A binding site along an exposed helix poses an awkward chemical problem: nonpolar side chains sit beside lysines, arginines and glutamates, so a binder has to cover the greasy surface without stranding charges away from water. The target here was a DUF1311 domain-containing protein from an unclassified Ciceribacter, and the binder was a 94-residue helical minibinder.

Target sequence: MTIANRCWRRISSATGLAILALTLIAVERAEAEDDHIPFPKLQTETYCRELVAKMLDPAEQKQEYLKCMGEELLRSISARPYWDLLSGKKQRWLVERHYKEPRHQTYGTLQKYLEVEIGHACMARELDCQKK

Starting binder: MLTEKEKEVVEEIREEMGEGMGDILEQLLKILKDHPAEEFVKIHRDEIRKLFSMVDKEDLREFLEEMLKEFKEKLPDNKQLIKFMKLLLKELEK

Predicted starting complex, target first:
Amino acid sequence: MTIANRCWRRISSATGLAILALTLIAVERAEAEDDHIPFPKLQTETYCRELVAKMLDPAEQKQEYLKCMGEELLRSISARPYWDLLSGKKQRWLVERHYKEPRHQTYGTLQKYLEVEIGHACMARELDCQKK
Amino acid sequence: MLTEKEKEVVEEIREEMGEGMGDILEQLLKILKDHPAEEFVKIHRDEIRKLFSMVDKEDLREFLEEMLKEFKEKLPDNKQLIKFMKLLLKELEK
């Protein structure tokens, strides 16, 4: 297999079919963009550190901190497509209503808020929720 | 603390695949500094499988295989990242 053939295979595979499937399929379906704001960057490290601060055993404290950090990463991944489905108006409303003090907010709670708002949009038939 | 090579790859991903994918890779690299890949997958298996169900399996396999190949070429010294990608592919096939 030549270097050029390998490069073409990389380029074709990296056209982002899998990338689009992982993170962006919902974004492309919502191409009628208004003033969308960026996905929130929450203070996960501060949250996870505070979550385990009372633990007495240092080994358990470290284990639970790493578990918290991993959970928040995975929840941020699952939340991003739902965030991108919301209008910019609803994105701003959600931040203003729930995220005034971001050090106490998590991607877990963000995911739950998004599930509620997407559910409302599905019931109002503003989104096609049967594809998945 | 990311190495200079890791920072370069994160920025390449940001440019090629978007800010979101770059942010995800950056956070993953930081976590895997202290969190063995096998332990991460064991603890989070159910949530990883839930994420896998959100996308087409064949598209995801192609993506994970391409990313594994890229990481072997560009970050060969990050053994935990490479192991993590292999573990994800293994989970996908179950």

None of these binders was made or assayed, so all structures and outcomes are predictions. In the starting model, binder helices 2 and 3 lay along the target helix from Leu66 to Ser78, while binder helix 4 met the target's N-terminal region. Each trial mutated the incumbent, meaning the best design so far.

After p.Leu51Lys/p.Glu62Val in trial 1, the binder lost predicted affinity, and the starting design remained the incumbent. Leu51 on binder helix 3 had rested against target Leu74, Ile77 and Ser78. Lysine hydrogen-bonded to that serine, but the pose shifted and binder Phe40 and Ile48 lost target Leu74. A charge may have suited this nonpolar patch poorly. Binder position 62 had no steady contact either way.

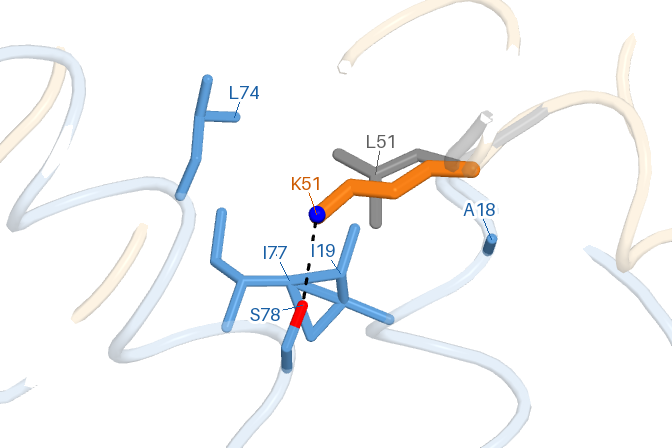
The p.Leu51Lys site near target Leu74, Ile77 and Ser78, with the old binder overlaid on the new pose, the old side chain gray, the new one orange and target residues blue. The close-ups each come from a single predicted structure, whose polar contacts are dashed; the text follows the consensus of the predictions, so the two can differ.

In trial 2, the predicted effect of p.Asp56Tyr/p.Leu60Phe/p.Glu66Asp was reduced target engagement, and it was dropped. On binder helix 4, Glu66 had reached target Arg10, whereas aspartate, perhaps too short, did not. Binder Phe60 lost leucine's faint contacts, and loop position 56 stayed unengaged. The pose moved, also separating binder Phe63 from target Ile19.

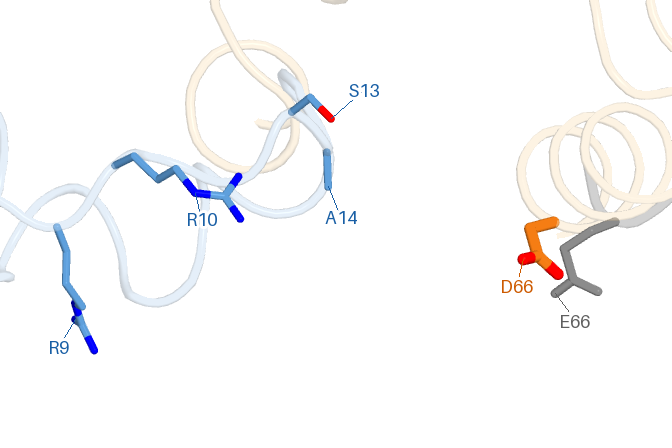
The p.Glu66Asp site with target Arg9, Arg10, Ser13 and Ala14.

Relative to the incumbent, p.Asp34His/p.Glu39Phe/p.Ile48Val in trial 3 seemed to strongly disfavor modelled complex formation. Binder Asp34 and Glu39 had only grazed target Leu66 and Gln63, respectively, while binder Ile48 leaned on target Leu74. Trimming that isoleucine may have loosened the packing, but the variant could not be placed reliably, leaving the cause open.

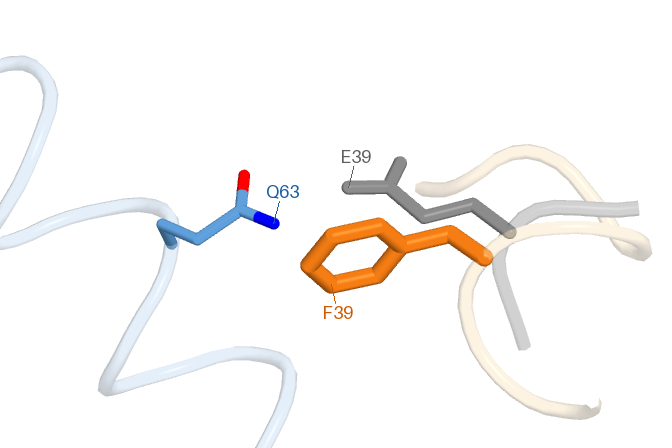
The p.Glu39Phe site beside target Gln63, with the variant laid onto the earlier pose.

With the incumbent as the baseline, p.Leu28Thr/p.Phe40Leu/p.His44Trp lowered predicted affinity in trial 4. On binder helix 2, Thr28 kept only a trace of leucine's contact with target Leu73. On helix 3, binder Phe40 and His44 had both covered target Gly70 and Leu74. In the shifted pose, the new leucine met target Leu66 instead, and the tryptophan hydrogen-bonded to that residue's backbone while lying over target Gly70. Uncovering target Leu73 and Leu74 probably outweighed the new contacts.

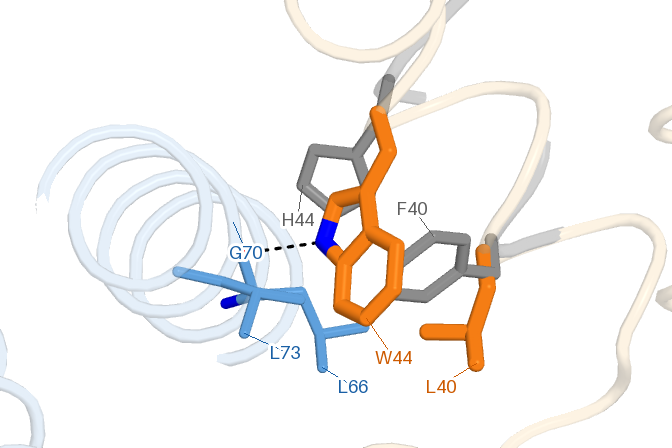
The p.Phe40Leu/p.His44Trp sites with target Leu66, Gly70 and Leu73, the old binder overlaid on the new pose.

Put simply, p.Glu47Gln/p.Asp59Glu/p.Lys83Glu in trial 5 was predicted to make the binder stick more tightly, and it became the incumbent. Binder Gln47 on helix 3 touched target Leu74 as glutamate had, position 59 brushed target Ile19 instead of Ala18, and position 83 stayed off the interface. Removing a negative charge near target Glu71 may have helped, but the contacts did not explain the gain.

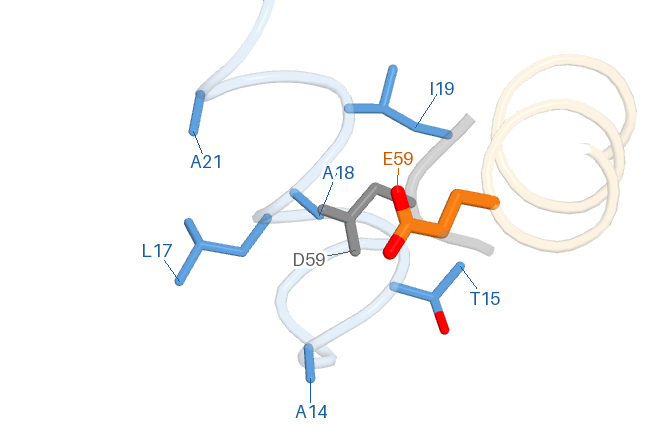
The p.Asp59Glu site with target Ala14, Thr15, Ala18 and Ile19.

The effect of p.Phe40Tyr/p.Leu60Phe/p.Glu70Asp in trial 6 was a large drop in computed engagement, with no dependable pose. Binder Phe40 had lain over target Gly70, whereas on binder helix 4, Leu60 only skimmed target Ile19 and Glu70 had no steady partner. Glycine lets a ring approach the helix backbone closely, so tyrosine's hydroxyl may have lacked room or a hydrogen-bond partner.

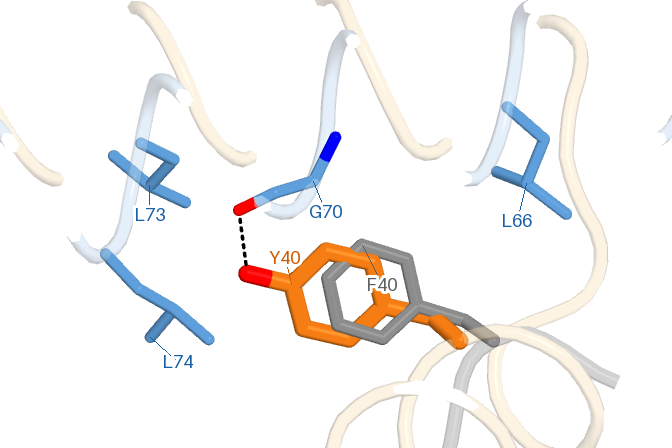
The p.Phe40Tyr site with target Leu66, Gly70, Leu73 and Leu74.

In trial 7, p.Asp34Glu/p.Leu51Ile appeared to favor complex formation in the prediction, and both mutations were carried forward. Glu34 on binder helix 2 reached target Leu66, where aspartate had made no steady contact. Binder Ile51 kept target Leu74 and Ile77, and as the pose shifted, binder Met54 took over target Ser78. Either the longer reach or the reshaped nonpolar packing could have been responsible.

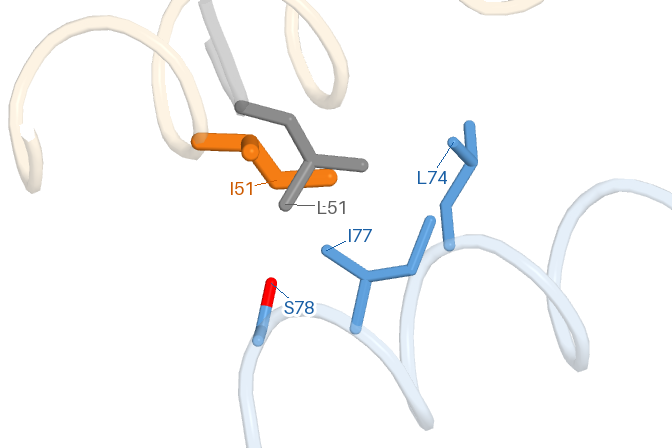
The p.Leu51Ile site with target Leu74, Ile77 and Ser78.

Against that incumbent, p.Leu28Asn/p.Ile48Glu/p.Phe63Tyr sharply lowered predicted affinity in trial 8, and no trustworthy complex emerged. Binder Leu28 and Ile48 had covered target Leu73 and Leu74, and binder Phe63 had sat against target Thr15, Gly16 and Ile19. All three replacements added polarity, and burying an amide or carboxylate against leucines was probably costly.

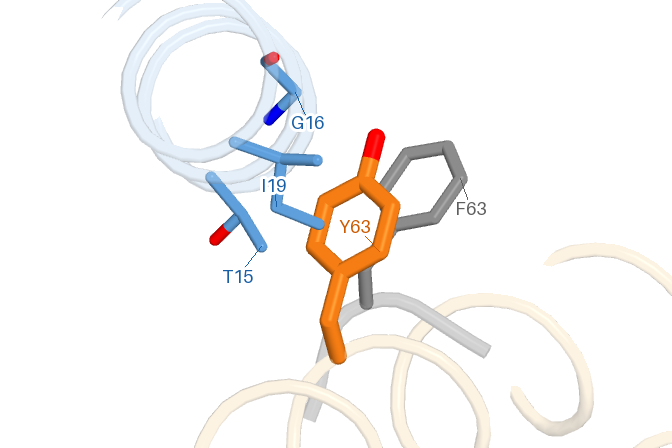
The p.Phe63Tyr site with target Thr15, Gly16 and Ile19, the variant laid onto the earlier pose.

With p.Glu16Asp/p.Glu34Asp/p.Gln47Arg in trial 9, the binder was expected to stick less tightly, so the incumbent stood. Shortening Glu16 on binder helix 1 removed a salt bridge to target Arg9, although binder Asp34 still touched target Leu66. Binder Arg47 kept target Leu74 but gave up glutamine's hydrogen bond to the target Glu71 backbone and approached target Arg75. Poorer electrostatics was a plausible cause.

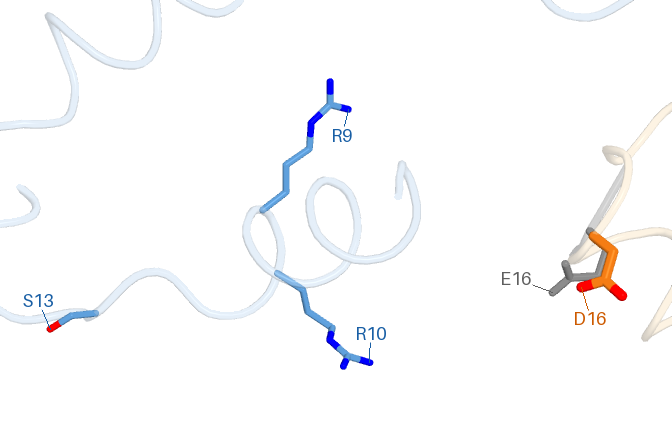
The p.Glu16Asp site with target Arg9, Arg10 and Ser13.

Relative to the incumbent, p.Glu6Asp/p.His35Met/p.Glu73Lys made the modelled interaction stronger in trial 10, and all three were kept. His35, in the loop after binder helix 2, had by then no steady contact. Methionine settled against target Leu66, and binder Glu34 gained a salt bridge to target Lys62. Binder positions 6 and 73 remained unengaged, so the flexible, nonpolar methionine was a likely contributor, though it was not tried alone.

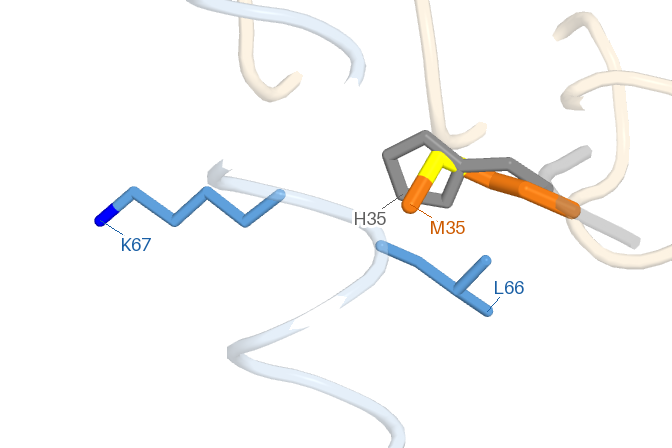
The p.His35Met site with target Leu66 and Lys67.

After p.Met35Phe/p.Phe40Gln/p.Glu62Asn in trial 11, predicted affinity fell far below the incumbent's, and the binder's placement became uncertain. Binder Met35 had covered target Leu66, and binder Phe40 target Gly70 and Leu74, while binder Glu62 merely grazed target Thr15. A rigid ring in the loop, a polar amide on the nonpolar patch, or both may have spoiled the fit.

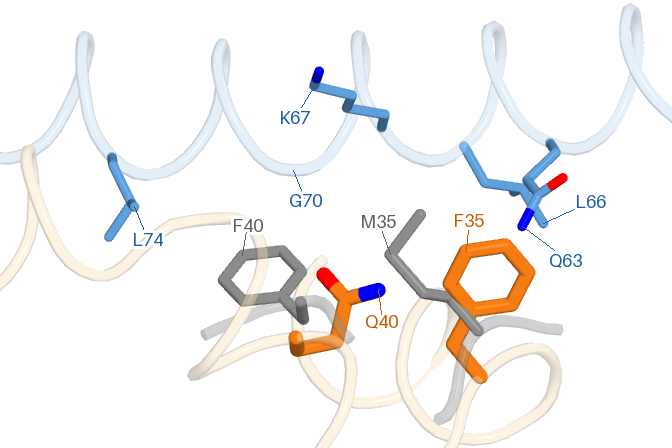
The p.Met35Phe/p.Phe40Gln sites with target Leu66, Lys67, Gly70 and Leu74.

For p.Ile31Thr/p.Glu59Ser/p.Lys74Asp in trial 12, computed target engagement was reduced. Ile31 on binder helix 2 had spanned target Met69 and Leu73, and the smaller, polar threonine held neither. Binder Ser59 lost only glancing contacts, and binder position 74 had none to lose. New contacts elsewhere, including binder Gln27 with target Leu73, apparently did not compensate.

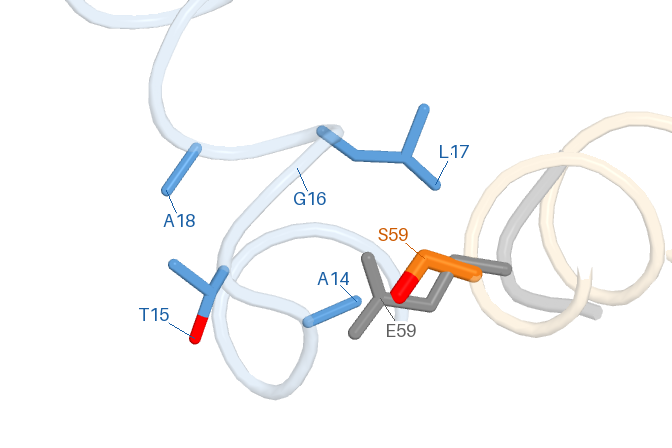
The p.Glu59Ser site with target Ala14, Thr15 and Ala18.

In trial 13, p.Glu16Asp/p.Glu62Pro/p.Glu70His seemed to leave predicted complex formation about unchanged, and the incumbent stayed. Binder position 16 traded target Ala4, its partner in this incumbent, for a light touch on Cys7. Binder positions 62 and 70 let go of target Thr15 and Ile3. These N-terminal contacts looked dispensable, although the shifted pose also brought binder Ile24 onto target Arg80.

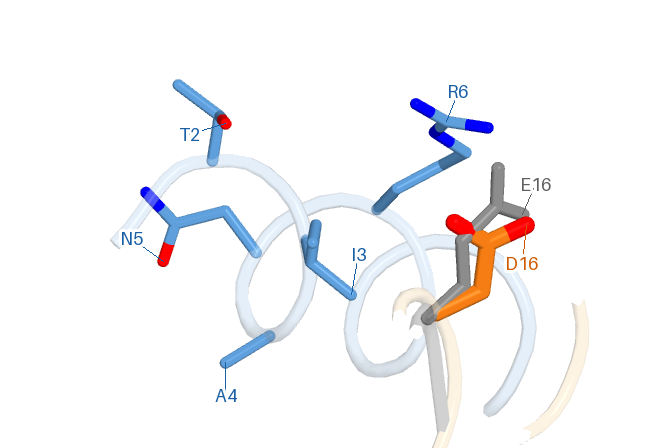
The p.Glu16Asp site with target Ile3, Ala4 and Arg6.

Taking the incumbent as the baseline, p.Glu16Thr/p.His44Phe/p.Val55Ala kept predicted affinity roughly level in trial 14 and was not adopted. Binder Phe44 covered target Lys67, Gly70, Glu71 and Leu74 just as histidine had, suggesting that a single flat ring suited this spot. Binder Thr16 and Ala55 lost target Ala4 and Ile19, and binder Ile48 slipped off target Leu74, without evident net cost.

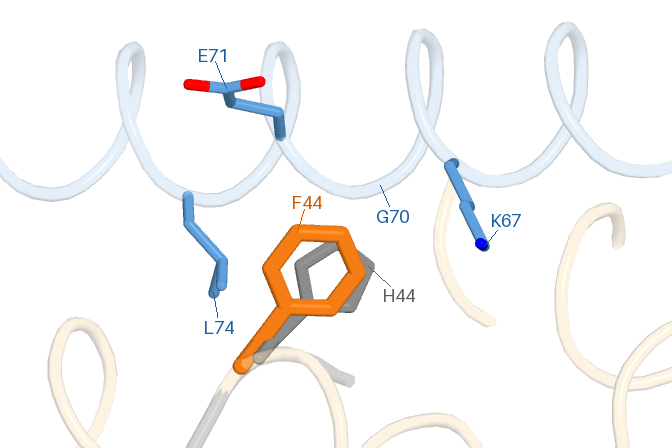
The p.His44Phe site with target Lys67, Gly70, Glu71 and Leu74.

In plain terms, p.His44Asn/p.Gln47Glu/p.Glu70Phe in trial 15 loosened the binder's predicted grip. Binder Asn44 retained only target Leu74 from the ring's broad footprint. In a shifted pose, binder Glu47 hydrogen-bonded to target Ser78, and binder Phe70 lost target Ile3. The missing ring and the restored negative charge were both reasonable suspects.

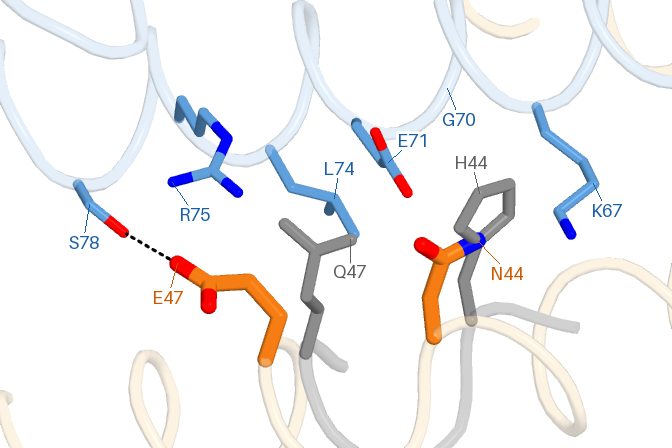
The p.His44Asn/p.Gln47Glu sites with target Lys67, Gly70, Glu71, Leu74 and Ser78.

Relative to the incumbent, p.Gln47Arg/p.Glu59Asp/p.Glu70Phe in trial 16 made the modelled interaction neither clearly stronger nor weaker, and it was not retained. The pose shifted, and binder Arg47 formed a salt bridge with target Glu71 but also lay against target Arg75, so attraction and repulsion may have cancelled. Binder Phe70 met target Trp8 in place of Ile3, and binder Asp59 lost only marginal contacts.

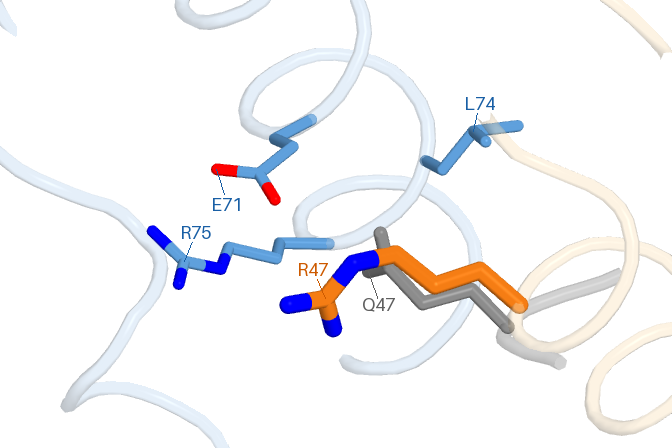
The p.Gln47Arg site with target Glu71, Leu74 and Arg75.

The best design overall came from trial 10 and was predicted to bind far better than the start. It carried p.Glu6Asp/p.Asp34Glu/p.His35Met/p.Glu47Gln/p.Leu51Ile/p.Asp59Glu/p.Glu73Lys/p.Lys83Glu.

Final binder: MLTEKDKEVVEEIREEMGEGMGDILEQLLKILKEMPAEEFVKIHRDQIRKIFSMVDKEELREFLEEMLKEFKKKLPDNKQLIEFMKLLLKELEK

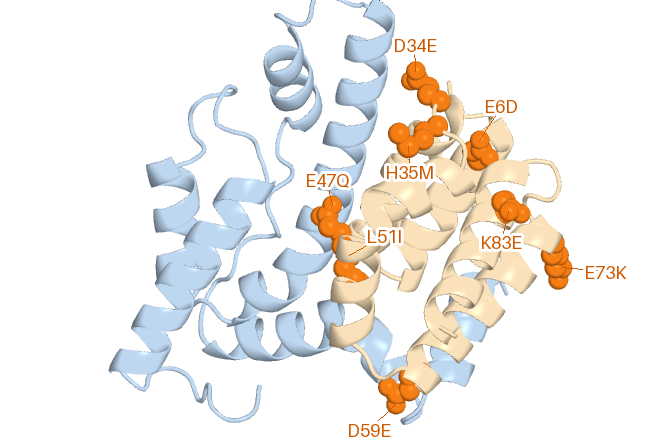
The whole final complex, with the target pale blue, the binder pale orange and side chains that differ from the start as orange spheres.

The predictions favored continuous nonpolar cover of target Leu66, Met69, Gly70, Leu73, Leu74 and Ile77. On the binder, that meant aliphatic side chains at 24, 28, 31, 48 and 51, methionine at 35, phenylalanine at 40, and a single ring, histidine or phenylalanine, at 44. At the rim, the favored design paired binder Asp23 and Glu34 with target Lys41 and Lys62, and placed neutral glutamine at binder position 47, near the target's opposing charges at Glu71 and Arg75. Contacts with the target's N-terminal region wandered between models and seemed less important.

The predictions disfavored designs with polar or charged residues at binder positions 28, 31, 48 or 51, valine at 48, any tested replacement of Phe40, or tryptophan or asparagine at 44. Because every trial combined mutations, each of these single-position preferences remained an inference.